Biochemist: The target is an RCK N-terminal domain-containing protein from Halodesulfurarchaeum, possibly just one domain of it, and the binder is a 73-residue minibinder.

Target sequence: MGPDRGLEAALAAHDVTTTRIETPASAADLDAAEIDDASLFFITDGAEATLIPVAREQHPDLRIVWYATQAVPEFVTRQLDLGVDPRLADAAVLVEEQLQALES

Starting binder: SNYYEEYYDEENEFRYTVEDGIVKDFEVPVPDNPSPKELERKRRIYRLLMEFLKKNRGLKAFRRFIRENLKKQ

In silico complex, binder last:
Amino acid sequence: MGPDRGLEAALAAHDVTTTRIETPASAADLDAAEIDDASLFFITDGAEATLIPVAREQHPDLRIVWYATQAVPEFVTRQLDLGVDPRLADAAVLVEEQLQALES
Amino acid sequence: SNYYEEYYDEENEFRYTVEDGIVKDFEVPVPDNPSPKELERKRRIYRLLMEFLKKNRGLKAFRRFIRENLKKQ
């Protein structure tokens, strides 16, 4: 949800199907993207942070990863599985790490 | 007992969370306009933490790792 930041290409290298959610987004956009079938949910635009609690409430086991340059707001800290500034890790590295986390 | 706890390492400037003795996540905050040296330091810290946590998420081992490896900066 937000700009791609290289995640689609990185996921495609692992044969992972992706669905993009255009911003500004709503709860209906999450449903339309079939989030119920997803294992990973990336937030790449911190302006969309208010949808994170919505996604977490509906999907307790979904892995939610912040990959944006904005600081992680305090109200979503407990809702995320990981917060990463893109300047700290390339998308290819992040994707490999998150796919490994799903397998454990 | 504490079920969920948040910690901040002031020396290395990162936050981490713990649930039932297991490190759940961490965050290395980056200011808006970091110097190249500051960004390089934060990237190194991020990499070291992530590489350790791939192998071991136990709180005691994590704190030992921080003490023994991140103070070499």

What does the site look like?

Structural biologist: It centres on a short target strand, Leu82, Gly83 and Val84. Neighbouring loops and helices supply hydrophobic residues such as Val72 and Leu88, and charged ones such as Arg78, Asp81, Arg87 and Glu97. The binder faces them mainly with its third strand, the following loop and its first helix. All structures and outcomes here are computed, not measured. Each step makes a mutation in the reference, meaning the best design so far.

Biochemist: Is Y46M a neutral change as far as binding goes?

Structural biologist: Yes, it is predicted to be neutral. In the binder's first helix, Tyr46 lies against target Val84, Leu88 and Ala89 and hydrogen-bonds to Glu97. Methionine keeps only the Val84 and Leu88 contacts. Neighbouring contacts shift too, and gains such as a salt bridge from binder Lys54 to target Glu97 may offset the losses. Tyr46 stays.

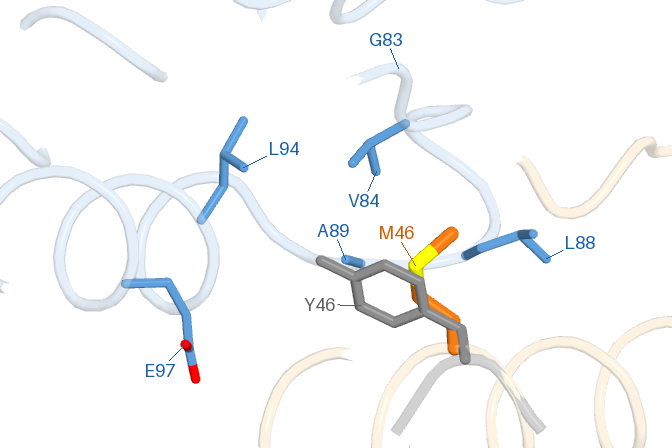
Y46M beside target Val84, Leu88, Ala89 and Glu97, with the old side chain gray, the new one orange and target residues blue. Each close-up shows one of several predicted models, with close polar atoms joined by dashes; the text follows the consensus of the predictions, so the two can differ.

Biochemist: Gain, loss or no change from V28L?

Structural biologist: No predicted change. Either side chain on the binder's third strand rests against target Leu88, although binder Met50 loses contact with target Leu82 in the variant. The extra carbon seems tolerated but finds no new partner, and Val28 remains.

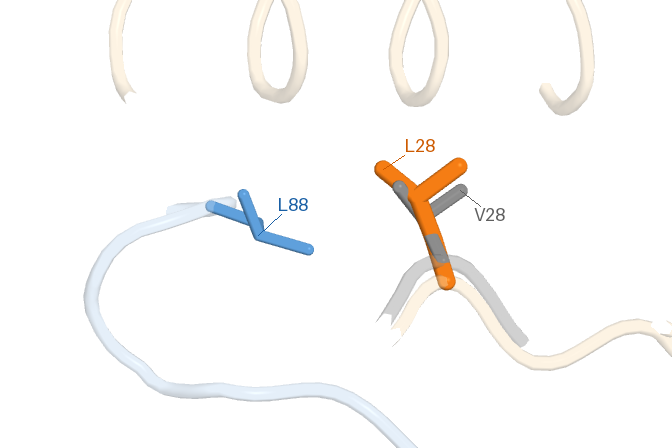
V28L with target Leu88.

Biochemist: Rank K54N against the reference: which binds the target more strongly?

Structural biologist: Neither; they look equivalent in the predictions. Lys54, in the binder's first helix, leans on target Glu97, while the shorter asparagine only grazes Glu97 and Gln100. That suggests the lysine's contact contributes little here. The mutation is not kept.

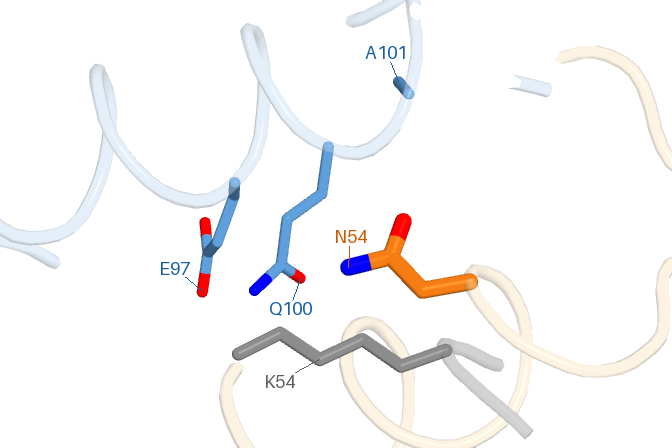
K54N with target Glu97, Gln100 and Ala101.

Biochemist: Would L39F hurt the binder's grip on the target?

Structural biologist: Yes, it is expected to weaken binding. Leu39, in the binder's first helix, sits against target Arg87. A rigid aromatic ring may not fit there, but the variant cannot be placed reliably on the target, so its contacts are unknown.

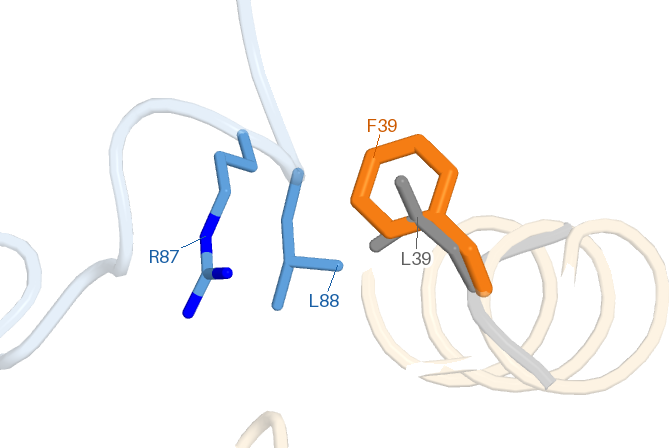
L39F with target Arg87 and Leu88.

Biochemist: Is L39Y neutral for binding?

Structural biologist: No, it is predicted to be detrimental. Again, no dependable model shows what replaces the leucine's contact with target Arg87. Both aromatics fare worse, hinting that this spot prefers a smaller, aliphatic side chain. Leu39 stays.

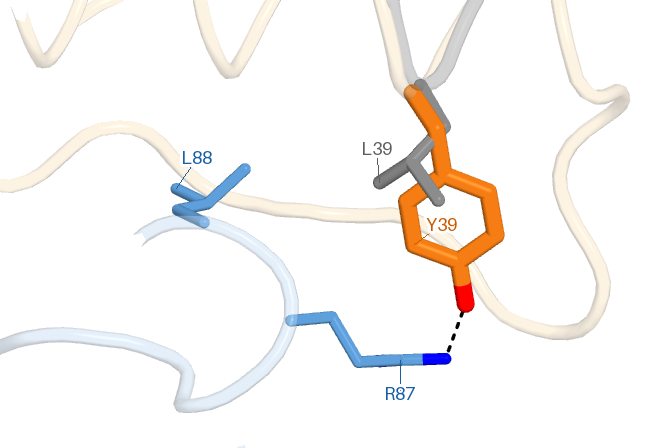
L39Y with target Arg87 and Leu88.

Biochemist: Gain, loss or no change from V30Y?

Structural biologist: A predicted loss. Val30, in the loop after the binder's third strand, nestles against target Asp85, Arg87 and Leu88. Tyrosine may crowd that space, though the variant's placement is too uncertain to tell. The starting design is still the reference.

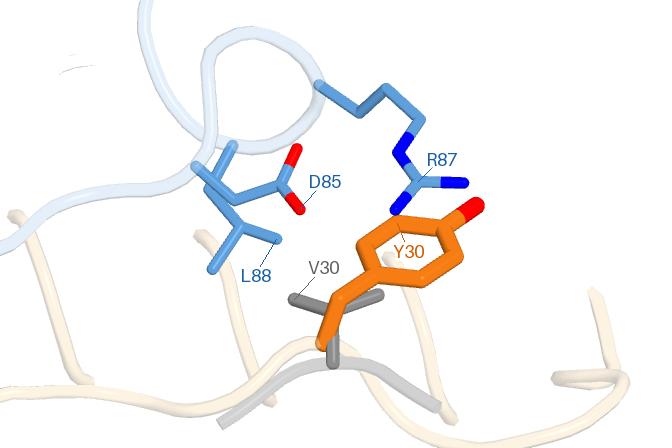
V30Y with target Asp85, Arg87 and Leu88.

Biochemist: Which binds more strongly, D25S or the reference?

Structural biologist: The variant is predicted to be far stronger, and it becomes the reference. Asp25, on the binder's third strand, lies against target Asp81, putting two negative charges together. Serine keeps the contact and probably relieves the repulsion. Binder Phe26 also gains a backbone-to-backbone hydrogen bond with target Gly83, and binder Glu27 now touches that glycine, which suggests better pairing of the two strands. Binder Lys54 loses its contact with target Glu97.

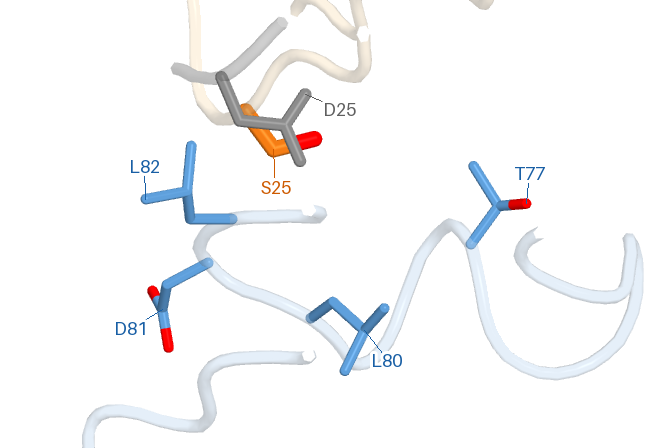
D25S with target Thr77, Leu80, Asp81 and Leu82.

Biochemist: Would E19W hurt the binder's grip?

Structural biologist: No, predicted binding holds steady. Glu19, on the binder's second strand, forms a salt bridge with target Arg78, and tryptophan lies against that arginine instead. Aromatic rings pair well with arginine, so one interaction may replace the other. Binder Lys24 also comes near the similarly charged target Arg56. Glu19 is retained.

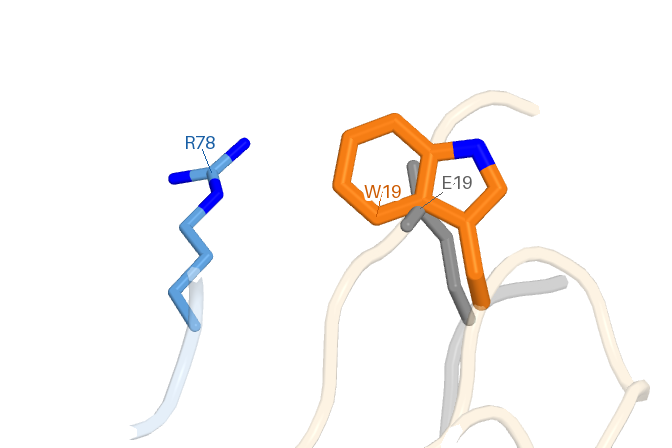
E19W with target Arg78.

Biochemist: Is E27K a neutral change?

Structural biologist: No, it is predicted to be highly detrimental. Glu27, on the binder's third strand, hydrogen-bonds to the backbone of target Val72 and touches Val72 and Gly83. Lysine still touches Val72 but loses the rest, plausibly because its amine cannot accept a hydrogen bond as a carboxylate does. Binder Lys54 regains contact with target Glu97, evidently without making up the difference. Glu27 stays.

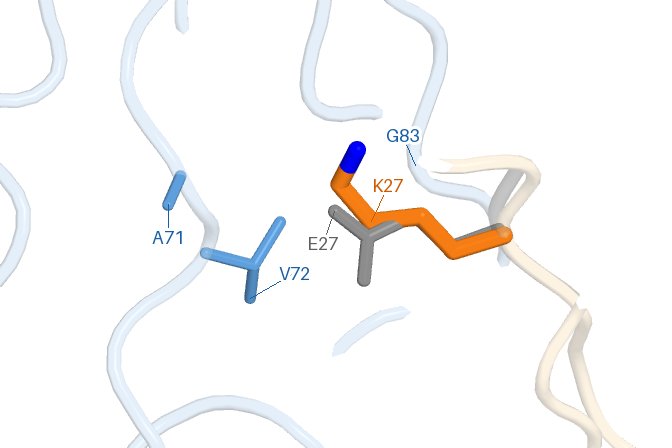
E27K with target Ala71, Val72 and Gly83.

Biochemist: Gain, loss or no change from P29L?

Structural biologist: A large predicted gain, making D25S/P29L the reference. Position 29 is in the binder loop just past the third strand, and neither residue touches the target consistently, so contacts don't explain the result. Proline restricts the backbone and lacks an amide hydrogen; replacing it might let the strand and loop settle better, but that is conjecture.

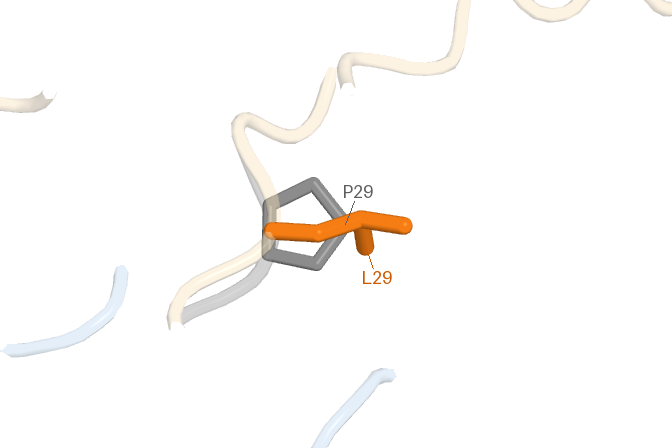
P29L, with no target residue near enough to be drawn.

Biochemist: How does S25L rank against the reference?

Structural biologist: The reference is predicted to bind more strongly. Leucine trades the serine's contact with target Asp81 for contacts with Thr77, Leu80 and Leu82, and binder Tyr4 and Glu6 gain hydrogen bonds to target Thr77. Added contacts need not mean a better fit. Since serine beats both aspartate and leucine, the position seems to suit something small, polar and uncharged. Ser25 stays.

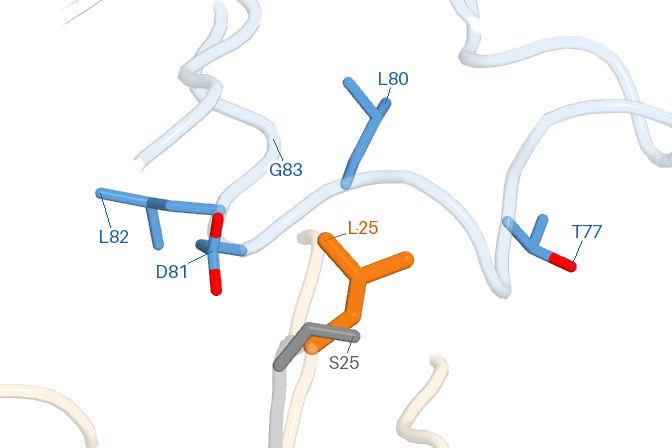
S25L with target Thr77, Leu80, Asp81 and Leu82.

Biochemist: Would E27V hurt the binder's hold on the target?

Structural biologist: Yes, modelled binding weakens, so it is dropped. Valine touches target Val72 and Gly83 but cannot make the hydrogen bond to Val72's backbone. Binder Val30 also loses contact with target Arg87, and binder Lys54 loses a hydrogen bond to target Gln100. Both replacements of Glu27 lack the Val72 bond, which supports the idea that it matters.

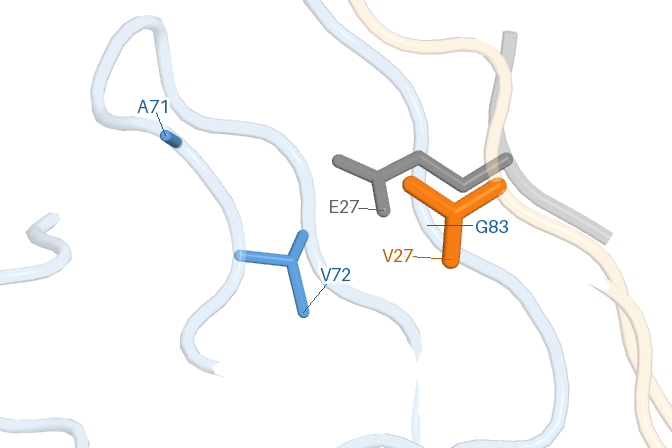
E27V with target Ala71, Val72 and Gly83.

Biochemist: Is M50R neutral as far as binding goes?

Structural biologist: No, the prediction is far worse. Met50, in the binder's first helix, lies against target Leu82 and Glu97. Arginine makes a salt bridge with Glu97 but leaves Leu82, and binder Tyr46 loses its packing against Glu97. The new charge pair apparently cannot repay the lost hydrophobic contact and the cost of partly burying a charge. Met50 remains.

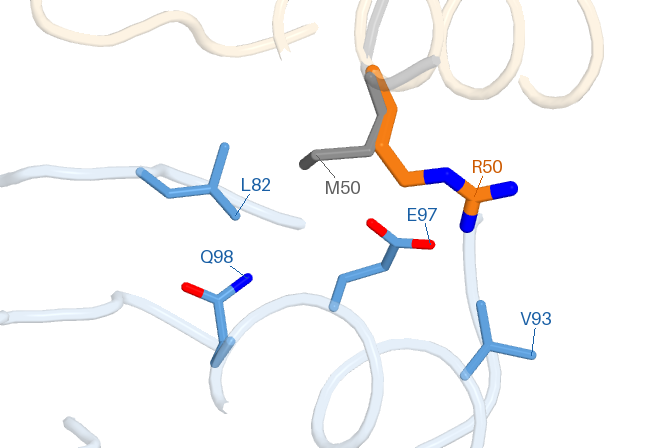
M50R with target Leu82, Val93, Glu97 and Gln98.

Biochemist: Gain, loss or no change from G58M?

Structural biologist: No computed change. Position 58 is in a binder loop, where neither glycine nor methionine makes a lasting contact with the target. The added side chain seems to have nothing to engage, and the reference stands.

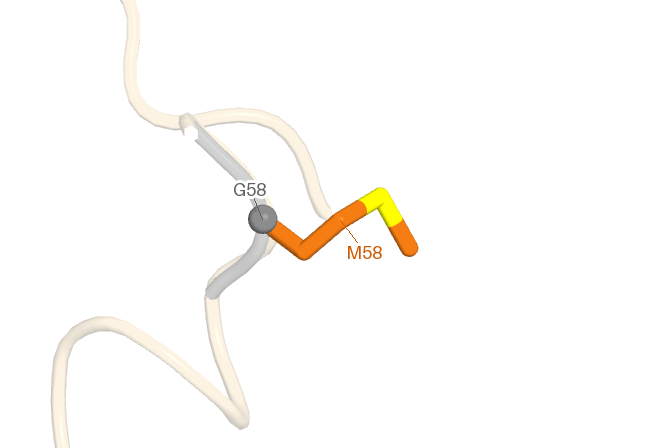
G58M, with no target residue near enough to be drawn.

Biochemist: Rank K42A against the reference: which binds more strongly?

Structural biologist: Neither, by prediction. Lys42, in the binder's first helix, only brushes target Leu88, as does alanine, so the long side chain appears dispensable. The hydrogen bond from binder Lys54 to target Gln100 disappears at no evident cost. The mutation is not carried forward.

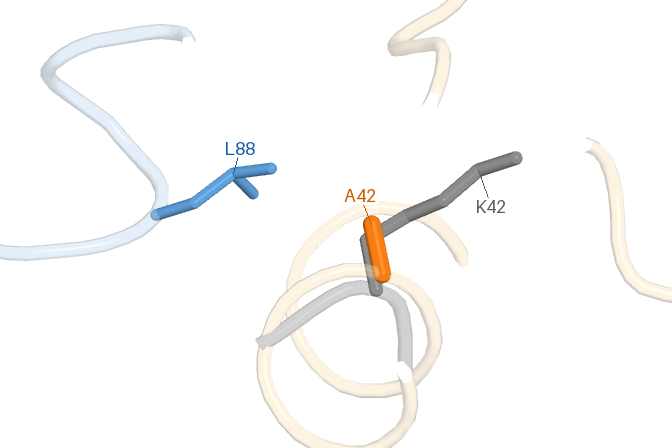
K42A with target Leu88.

Biochemist: Would N33E hurt the binder's grip?

Structural biologist: No, binding is expected to hold steady. Asn33, in a binder loop, just reaches target Arg87. Glutamate could in principle pair with that arginine, but it makes no consistent target contact. Asn33 stays.

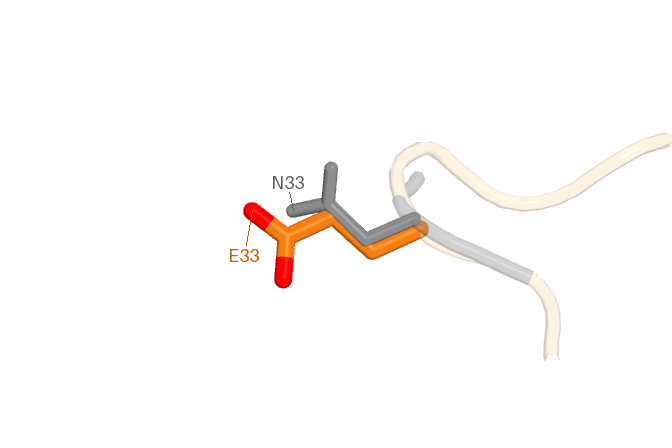
N33E, with no target residue near enough to be drawn.

Biochemist: Which design comes out best overall?

Structural biologist: D25S/P29L, which is predicted to bind far better than the start and has a confidently modelled interface.

Final binder: SNYYEEYYDEENEFRYTVEDGIVKSFEVLVPDNPSPKELERKRRIYRLLMEFLKKNRGLKAFRRFIRENLKKQ

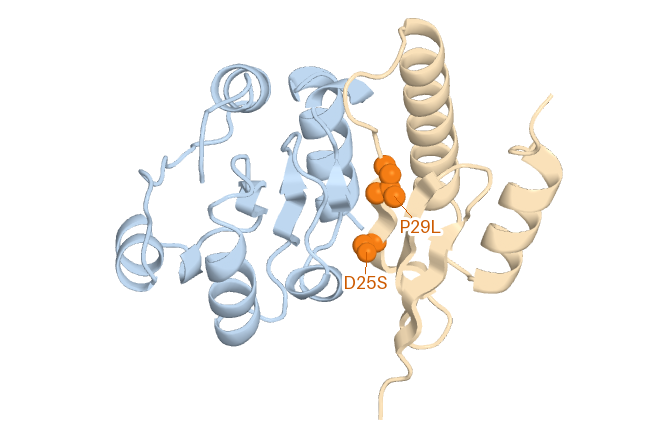
The whole final complex, with the target pale blue, the binder pale orange and the D25S/P29L side chains as orange spheres.

Biochemist: So what does this target want from a binder?

Structural biologist: The predictions favor a binder strand running along the target's, with a backbone hydrogen bond from binder Phe26 to target Gly83. Around it, they favor a small, uncharged serine at 25 beside target Asp81, and glutamate at 27 to hydrogen-bond with the backbone of target Val72. Leucine is preferred to proline at 29, for reasons the contacts don't reveal.

Binder Val28, Val30 and Leu39 supply aliphatic packing around target Arg87 and Leu88, and binder Met50 covers target Leu82. Position 28 also accepts leucine, and 46 accepts tyrosine or methionine against target Val84 and Leu88. Target Arg78 is served about equally by glutamate or tryptophan at 19. Binder Arg43 hydrogen-bonds to the backbone of target Arg87, and binder Arg15 pairs with target Glu74, though no step tests either.

The predictions argue against aromatic bulk at binder positions 30 and 39, aspartate or leucine at 25, losing the hydrogen-bond acceptor at 27, and trading the hydrophobic contact at 50 for a salt bridge.